Minibinder variants against a Pseudoalteromonas antitoxin Xre/MbcA/ParS toxin-binding domain-containing protein

Target sequence: MDKHTNNILQQDPRKAARIALKVFLNIMDAWGVNLEQRQVFLSSPDRNEFEQWQQGNVESMNRDVIIRISYIIGIYKGLGLIFNDRSMADEWVNKPNKEFNDQSALEFMLGGDIEQLKQVREFVDGPFNFS

Starting binder sequence: MTEKELIEKFRKLGGKVFKDLSDDEIKIVISSAYGISIKKLSFTELIEALILFDSEVEKVLKKQ

Predicted structure:
Amino acid sequence: MDKHTNNILQQDPRKAARIALKVFLNIMDAWGVNLEQRQVFLSSPDRNEFEQWQQGNVESMNRDVIIRISYIIGIYKGLGLIFNDRSMADEWVNKPNKEFNDQSALEFMLGGDIEQLKQVREFVDGPFNFS
Amino acid sequence: MTEKELIEKFRKLGGKVFKDLSDDEIKIVISSAYGISIKKLSFTELIEALILFDSEVEKVLKKQ
């Protein structure tokens, strides 16, 4: 147990999951990702569960989905550090890239494997290794 | 840089996506961005995420 202060995030993990999902969905809007593509990013939940999540109704979230959301938020943050302009950062994911076999990063990630999300995250983080 | 200044810099990275989030909600997003488990967050994990972010911001500022 944390002895300094109780973290509000520890007291309501469903609230943390709801906020992370809300941010993920807003990133999907910013990147122009359609509803079918969002289901691929979230490990293809069934249609009813996906509709509930879009309404903010999250009772639980499996670890695979949590990690996928974390990768997407991390990519979004990393691009914000690379580009001076948020619109340029958001446009990047739709541009063809030789690192992803001339697919855009978005097309590459839509292959559906969590490792593809990880690879894009690592690519974006790599240019920001300032050590 | 103070915790509050880091929260504001992180908020600005996201444009409209982060604009209307509370400071506590931004802390959740920071923790998630660095791969910290959403199910179990602690003060220590948040501090580690803030330290990493501060370092990244400082490196970007040195290149400008």
């Amino acid at each position: 147990m944390d002895k300094h202060t109780n973290n509000i995030l520890q007291q309501d993990p469903r609230k943390a999951a709801r906020i992370a999902l809300k941010v993920f969905l807003n990133i999907m809007d910013a990147w122009g990702v359609n509803l079918e593509q969002r289901q691929v990013f979230l490990s293809s939940p069934d249609r009813n569960e996906f509709e509930q999540w879009q309404q903010g109704n999250v009772e639980s979230m499996n670890r695979d989905v949590i990690i996928r959301i974390s990768y997407i938020i991390g990519i979004y943050k990393g691009l914000g550090l690379i580009f001076n302009d948020r619109s340029m950062a958001d446009e990047w994911v739709n541009k063809p890239n030789k690192e992803f076999n001339d697919q855009s990063a978005l097309e590459f990630m839509l292959g559906g494997d969590i490792e593809q999300l990880k690879q894009v995250r690592e690519f974006v983080d790599g240019p920001f290794n300032f050590s | 840089m103070t915790e509050k200044e880091l929260i504001e810099k992180f908020r600005k990275l996201g444009g409209k996506v982060f604009k209307d989030l509370s400071d506590d909600e931004i802390k959740i997003v920071i923790s998630s961005a660095y791969g910290i488990s959403i199910k179990k967050l602690s003060f220590t994990e948040l501090i580690e995420a803030l330290i990493l972010f501060d370092s990244e911001v400082e490196k970007v500022l040195k290149k400008q």

All structures and binding outcomes described here come from computation, not from experiment.

The first variant of the starting design carries F18Y and K39E. Both are binder loop positions, with F18 resting against target V23 and Y76, and K39 against target I66. Predicted binding is much weaker, and no reliable pose emerges. The added hydroxyl or the charge reversal could be responsible, and the starting sequence remains the working design.

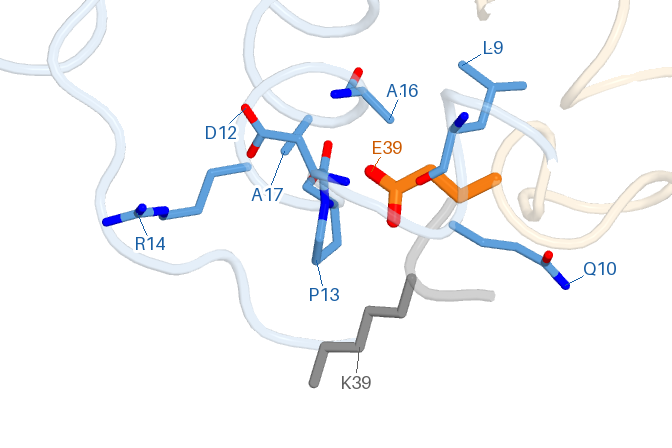
K39E, overlaid on the earlier pose near target P13, R14, A16 and A17, with the old side chain gray, the new one orange and target residues blue. Dashes in these pictures mark polar contacts in a single prediction; the discussion ignores those that don't recur across predictions.

K39I again replaces the lysine beside target I66, and K59F changes a helix 3 residue with no stable target contact. Predicted binding is greatly reduced, with no dependable placement of the binder. Adding hydrophobic side chains is not enough here, although the fault cannot be assigned to either one.

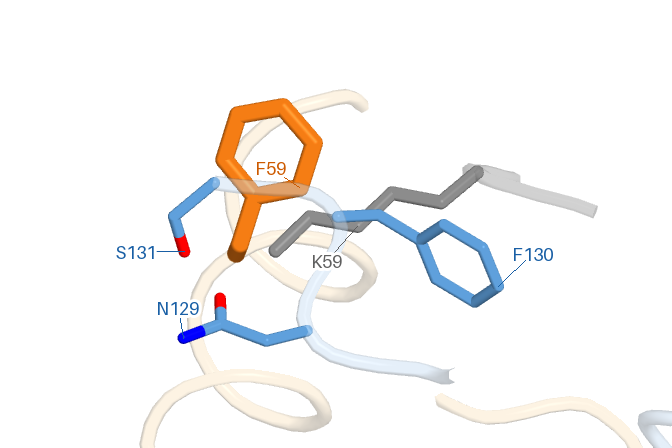
K59F, overlaid on the earlier pose near target N129, F130 and S131.

Next, G14R, Y34Q and K59R are combined. The backbone of binder G14 hydrogen-bonds to target Y76, binder Y34 both hydrogen-bonds to and lies against target K77, and binder K59 has no regular partner. Predicted binding falls sharply, and the pose is unresolved. The loop may need glycine's conformational freedom, or glutamine may be a poor substitute for a ring alongside the lysine.

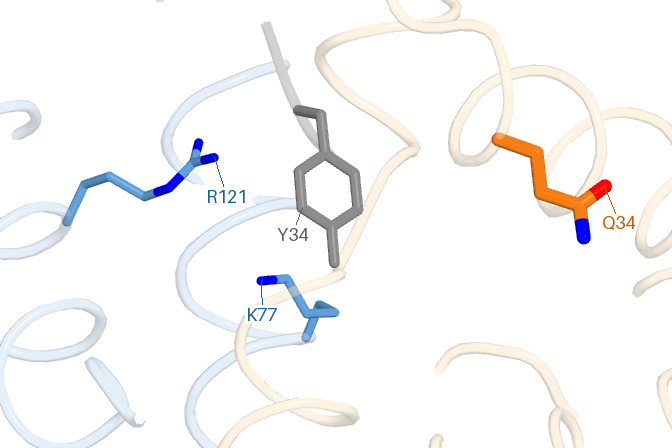
Y34Q, overlaid on the earlier pose with target K77 and R121.

F43D and L46I alter two helix 3 residues, neither in sustained contact with the target. The pair gives far weaker predicted binding and no credible complex. Interface contacts do not explain this, though an effect on the binder's own packing is possible.

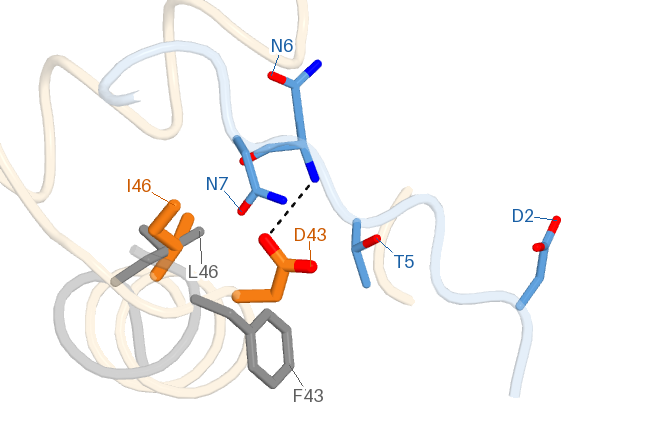
F43D and L46I, with target D2, T5, N6 and N7.

Another variant carries I28T, I38V and V60E. Binder I28 in helix 2 touches target L9, A16 and I19, the loop residue I38 touches target A16, A17 and I66, and V60 in helix 3 grazes target L81. Predicted binding is strongly reduced, and the binder finds no settled position. All three mutations remove hydrophobic surface facing nonpolar target residues, which plausibly adds up.

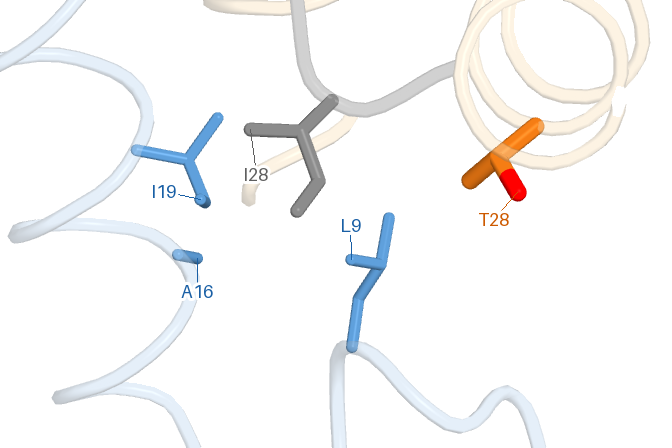
I28T, overlaid on the earlier pose with target L9, A16 and I19.

V17F and F18W enlarge neighboring binder loop residues, of which V17 meets target N26 and Y76, and F18 meets target V23 and Y76. The result is much weaker predicted binding, without a trustworthy pose. The space around target Y76 may not accommodate both larger rings.

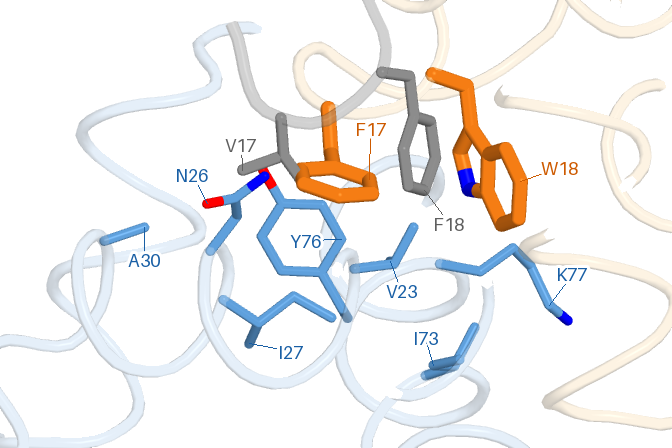
V17F and F18W, overlaid on the earlier pose with target V23, N26, I27 and Y76.

S32I is then paired with F43D. Binder S32, in helix 2, makes a backbone hydrogen bond to target S70, while F43 has no lasting target contact. Predicted binding is improved, and this variant becomes the working design. I32 keeps the hydrogen bond and adds packing against target A20, S70 and I73, whereas D43 only brushes target N6. Binder V29 moves from target V23 to I73, and binder F53 replaces E56 against target L81. Filling a largely nonpolar site with isoleucine is the likeliest source of the gain, though it is not tested alone. F43D is evidently tolerable here, which casts suspicion on its earlier partner, L46I.

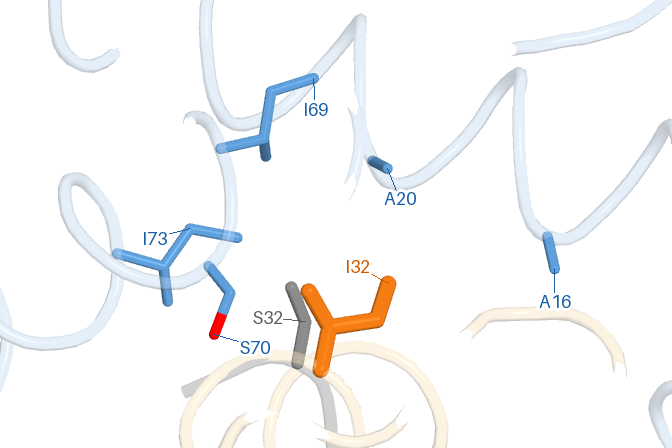
S32I, with target A16, A20, I69, S70 and I73.

F10E and A33M are made on this new background. Binder F10, in helix 1, lies against target K77, and A33, in helix 2, touches target I73 and hydrogen-bonds to target R121 through its backbone. Predicted binding drops steeply, leaving no well-defined pose. Any attraction between glutamate and the lysine may fail to repay the lost ring, or methionine may not fit where the helices approach closely.

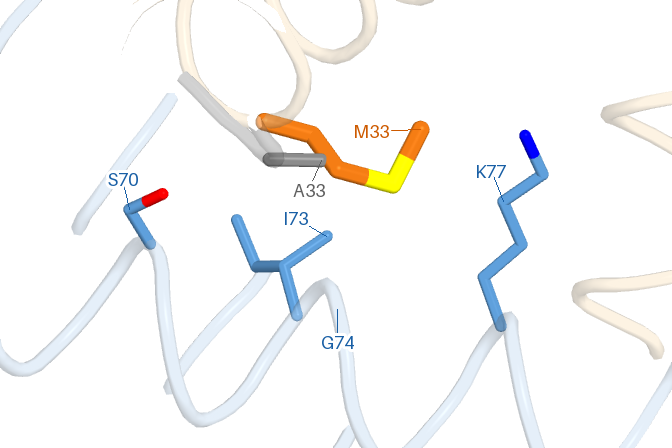
A33M, with target S70, I73, G74 and K77.

The next variant combines F18Y, I38P and S42T, all in binder loops. F18 contacts target V23 and Y76, I38 no longer holds a steady contact in the working design, and S42 just reaches target N7. Predicted binding is stronger, and all three mutations are carried forward. P38 sits against target A16, A17 and I66, Y18 keeps the partners of phenylalanine, and T42 makes no regular contact. Binder V17 gains a backbone hydrogen bond to target N26, and binder V29 returns from target I73 to V23. At target K77, binder A33 gains packing while Y34 loses its hydrogen bond. Proline may stiffen the loop against its nonpolar patch, but the credit cannot be divided. Since Y18 is accommodated, K39E becomes the likelier culprit in the first variant.

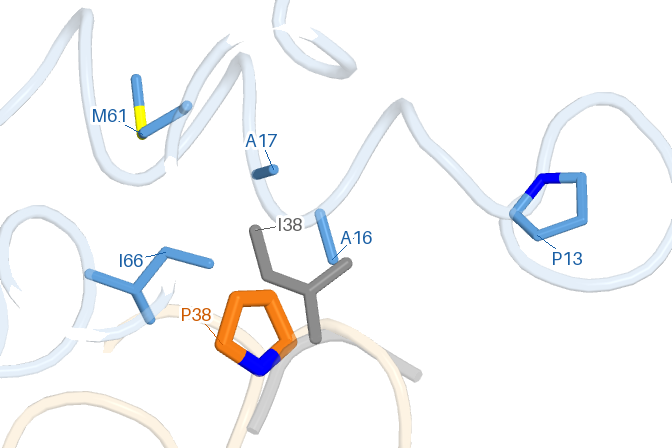
I38P, with target P13, A16, A17, M61 and I66.

V29M and A33K lengthen two helix 2 side chains. Binder V29 touches target V23, and A33 touches target I73 and K77 while keeping its backbone bond to target R121. Predicted binding is far weaker, and no convincing pose is found. Lysine would bring positive charge near two basic residues, but crowding at position 33 would account for both this variant and the one containing A33M.

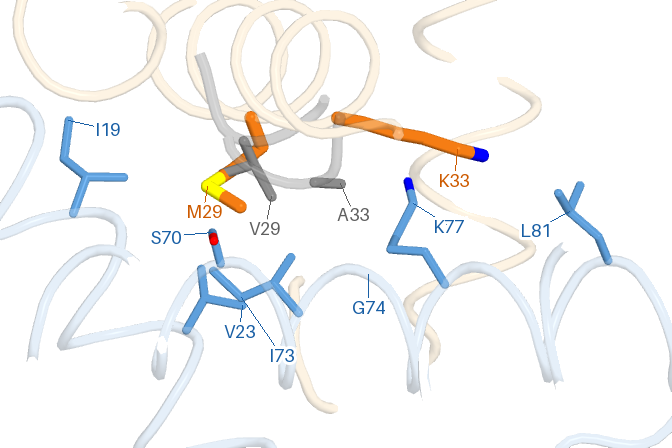
A33K and V29M, with target V23, I73, G74 and K77.

G15K changes a binder loop glycine that skims target R86, and V60A shortens a side chain now resting on target L81. Predicted binding is essentially unchanged, and the working design is retained. K15 has no persistent partner, A60 hardly reaches target L81, and binder G14 loses its hydrogen bond to target Y76. These peripheral contacts may matter little, or opposing effects may cancel.

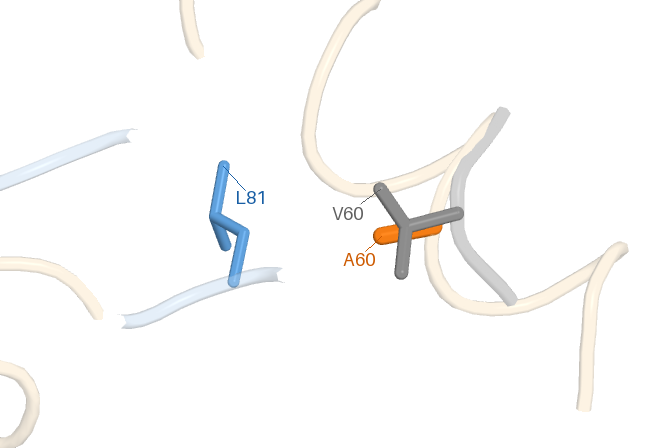
V60A, with target L81.

F10Q is tried together with E25W. Binder F10 lies against target K77, while E25, in helix 2, forms a salt bridge with target K15 and touches target I19. Predicted binding is greatly reduced, and the pose is uncertain. Tryptophan cannot supply the salt bridge, and the result also fits a need for the ring at position 10, since both variants with a polar residue there fare poorly.

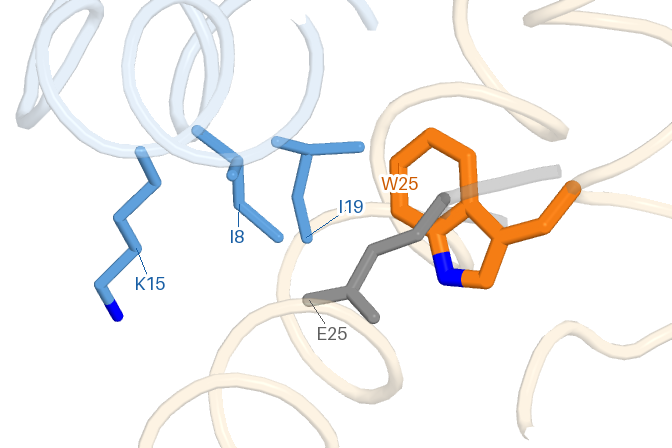
E25W, with target I8, K15 and I19.

G14Y, V17I and L41Y each add bulk to a binder loop. G14 hydrogen-bonds to target Y76, V17 touches target N26, I27 and Y76 and hydrogen-bonds to N26, and L41 contacts target L9. This combination has much weaker predicted binding and cannot be placed reliably. As in the earlier variants enlarging positions 14 and 17, crowding near target Y76 is plausible, though L41Y could also contribute.

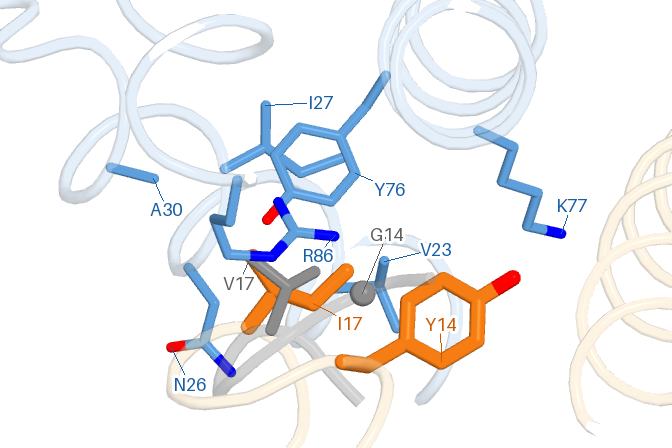
V17I and G14Y, with target N26, I27, Y76 and R86.

I28M and Y34W replace two helix 2 residues, with I28 lying on target A16 and I19, and Y34 on target K77. Predicted binding is sharply reduced. M28 keeps its partners and also reaches target I8 and L9, and W34 still meets target K77. However, binder F10, L13 and V29 lose their packing against target K77, G80 and V23, respectively. The longer or bulkier side chains may gain local contact at the expense of the wider fit.

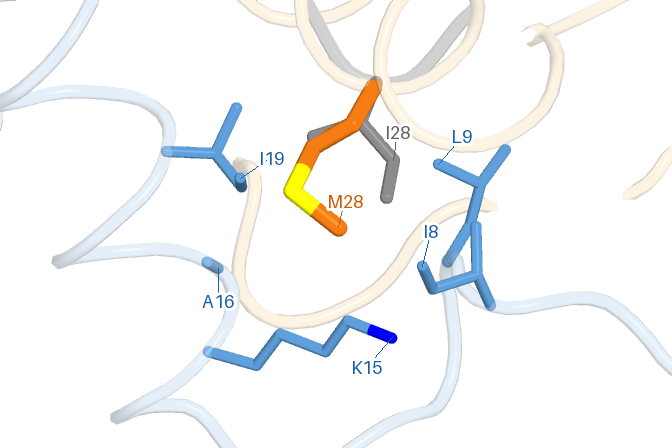
I28M, with target I8, L9, A16 and I19.

G15K returns, this time with E45A. Binder G15 lightly touches target R86, and E45, in helix 3, has no consistent target contact. Predicted binding is improved, making this the working design. Neither new residue engages the target steadily, and binder G14 and L21 lose their contacts with target Y76 and K22, so the contacts do not explain the gain. Alanine may favor the helix, or the more positive net charge may help. Because G15K with V60A is neutral, E45A may matter, but neither mutation is isolated.

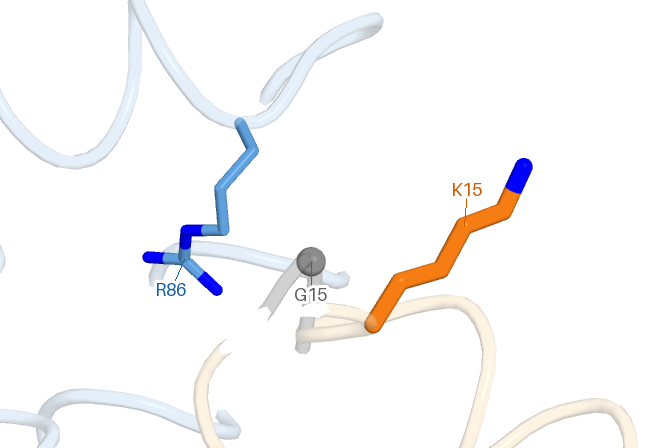
G15K, with target R86.

A further variant carries L41M, D43E and F53A. Binder L41 grazes target L9 and A16, D43 grazes target N6, and F53, in helix 3, lies against target K77 and L81. Predicted binding becomes far weaker, and the pose shifts. M41 packs against target A16 and E43 brushes target D2, but A53 has no stable contact. Binder L21 regains target K22, while binder L13 and V29 lose their packing on target G80 and V23. Removal of the ring at position 53 is the most plausible cause, as it leaves nonpolar target surface uncovered.

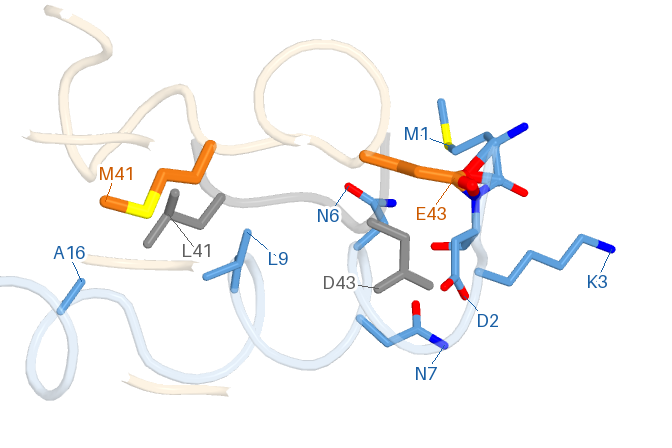
D43E and L41M, with target D2, N6, L9 and A16.

K9R and L41D change two lightly engaged binder residues, K9 in helix 1 near target L81, and L41 near target L9 and A16. Predicted binding is heavily reduced. R9 still only skims target L81, and D41 lies loosely by target N6 and N7. Binder L21 recovers target K22, but binder P38 comes away from target A16 and I66, and binder A33 from target K77. Leucine may brace the loop that presents P38, consistent with the poor showing of every variant that replaces it.

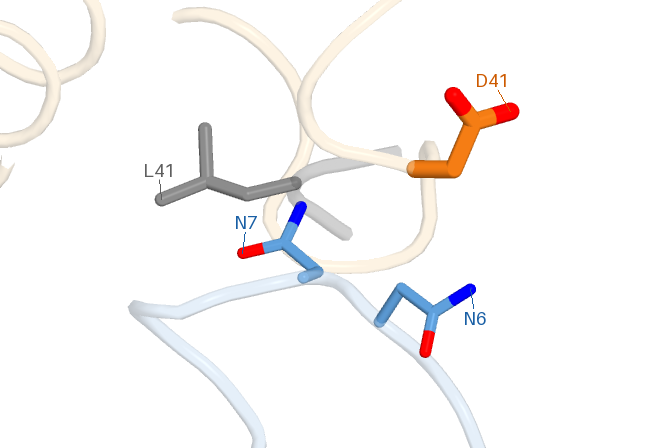
L41D, with the earlier binder overlaid on the new pose near target N6 and N7.

The best design overall carries G15K, F18Y, S32I, I38P, S42T, F43D and E45A. Its predicted binding is much stronger than that of the starting design, and its interface is modelled with confidence.

Final binder sequence: MTEKELIEKFRKLGKKVYKDLSDDEIKIVISIAYGISPKKLTDTALIEALILFDSEVEKVLKKQ

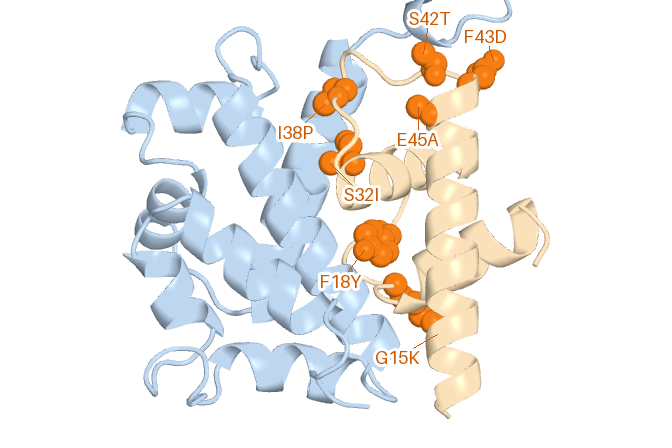
The final complex, with the target pale blue, the binder pale orange and side chains that differ from the start as orange spheres.

Against this target, the predictions favor closely fitted hydrophobic packing supported by backbone hydrogen bonds. Binder helix 2 suits isoleucine at 32 against target A20 and S70, with branched aliphatic residues at 28 and 29 against target A16 and V23. It also favors a small residue at 33, beside target I73 and K77, with its backbone bonded to target R121. In the binder loops, proline at 38 covers target A16 and I66, while valine at 17 and tyrosine or phenylalanine at 18 flank target Y76. Target K77 is surrounded by the rings of binder F10, Y34 and F53 and forms a salt bridge with binder E56. Neighboring target L81 is covered by binder L13, F53, E56 and V60.

The predictions disfavor larger side chains at binder positions 14, 17 and 33, loss of the rings at 10, 34 and 53, and replacement of binder K39 or L41. Added bulk that makes new contacts but loosens the rest of the interface is also best avoided. Because every variant combines mutations, these preferences remain inferences about individual positions.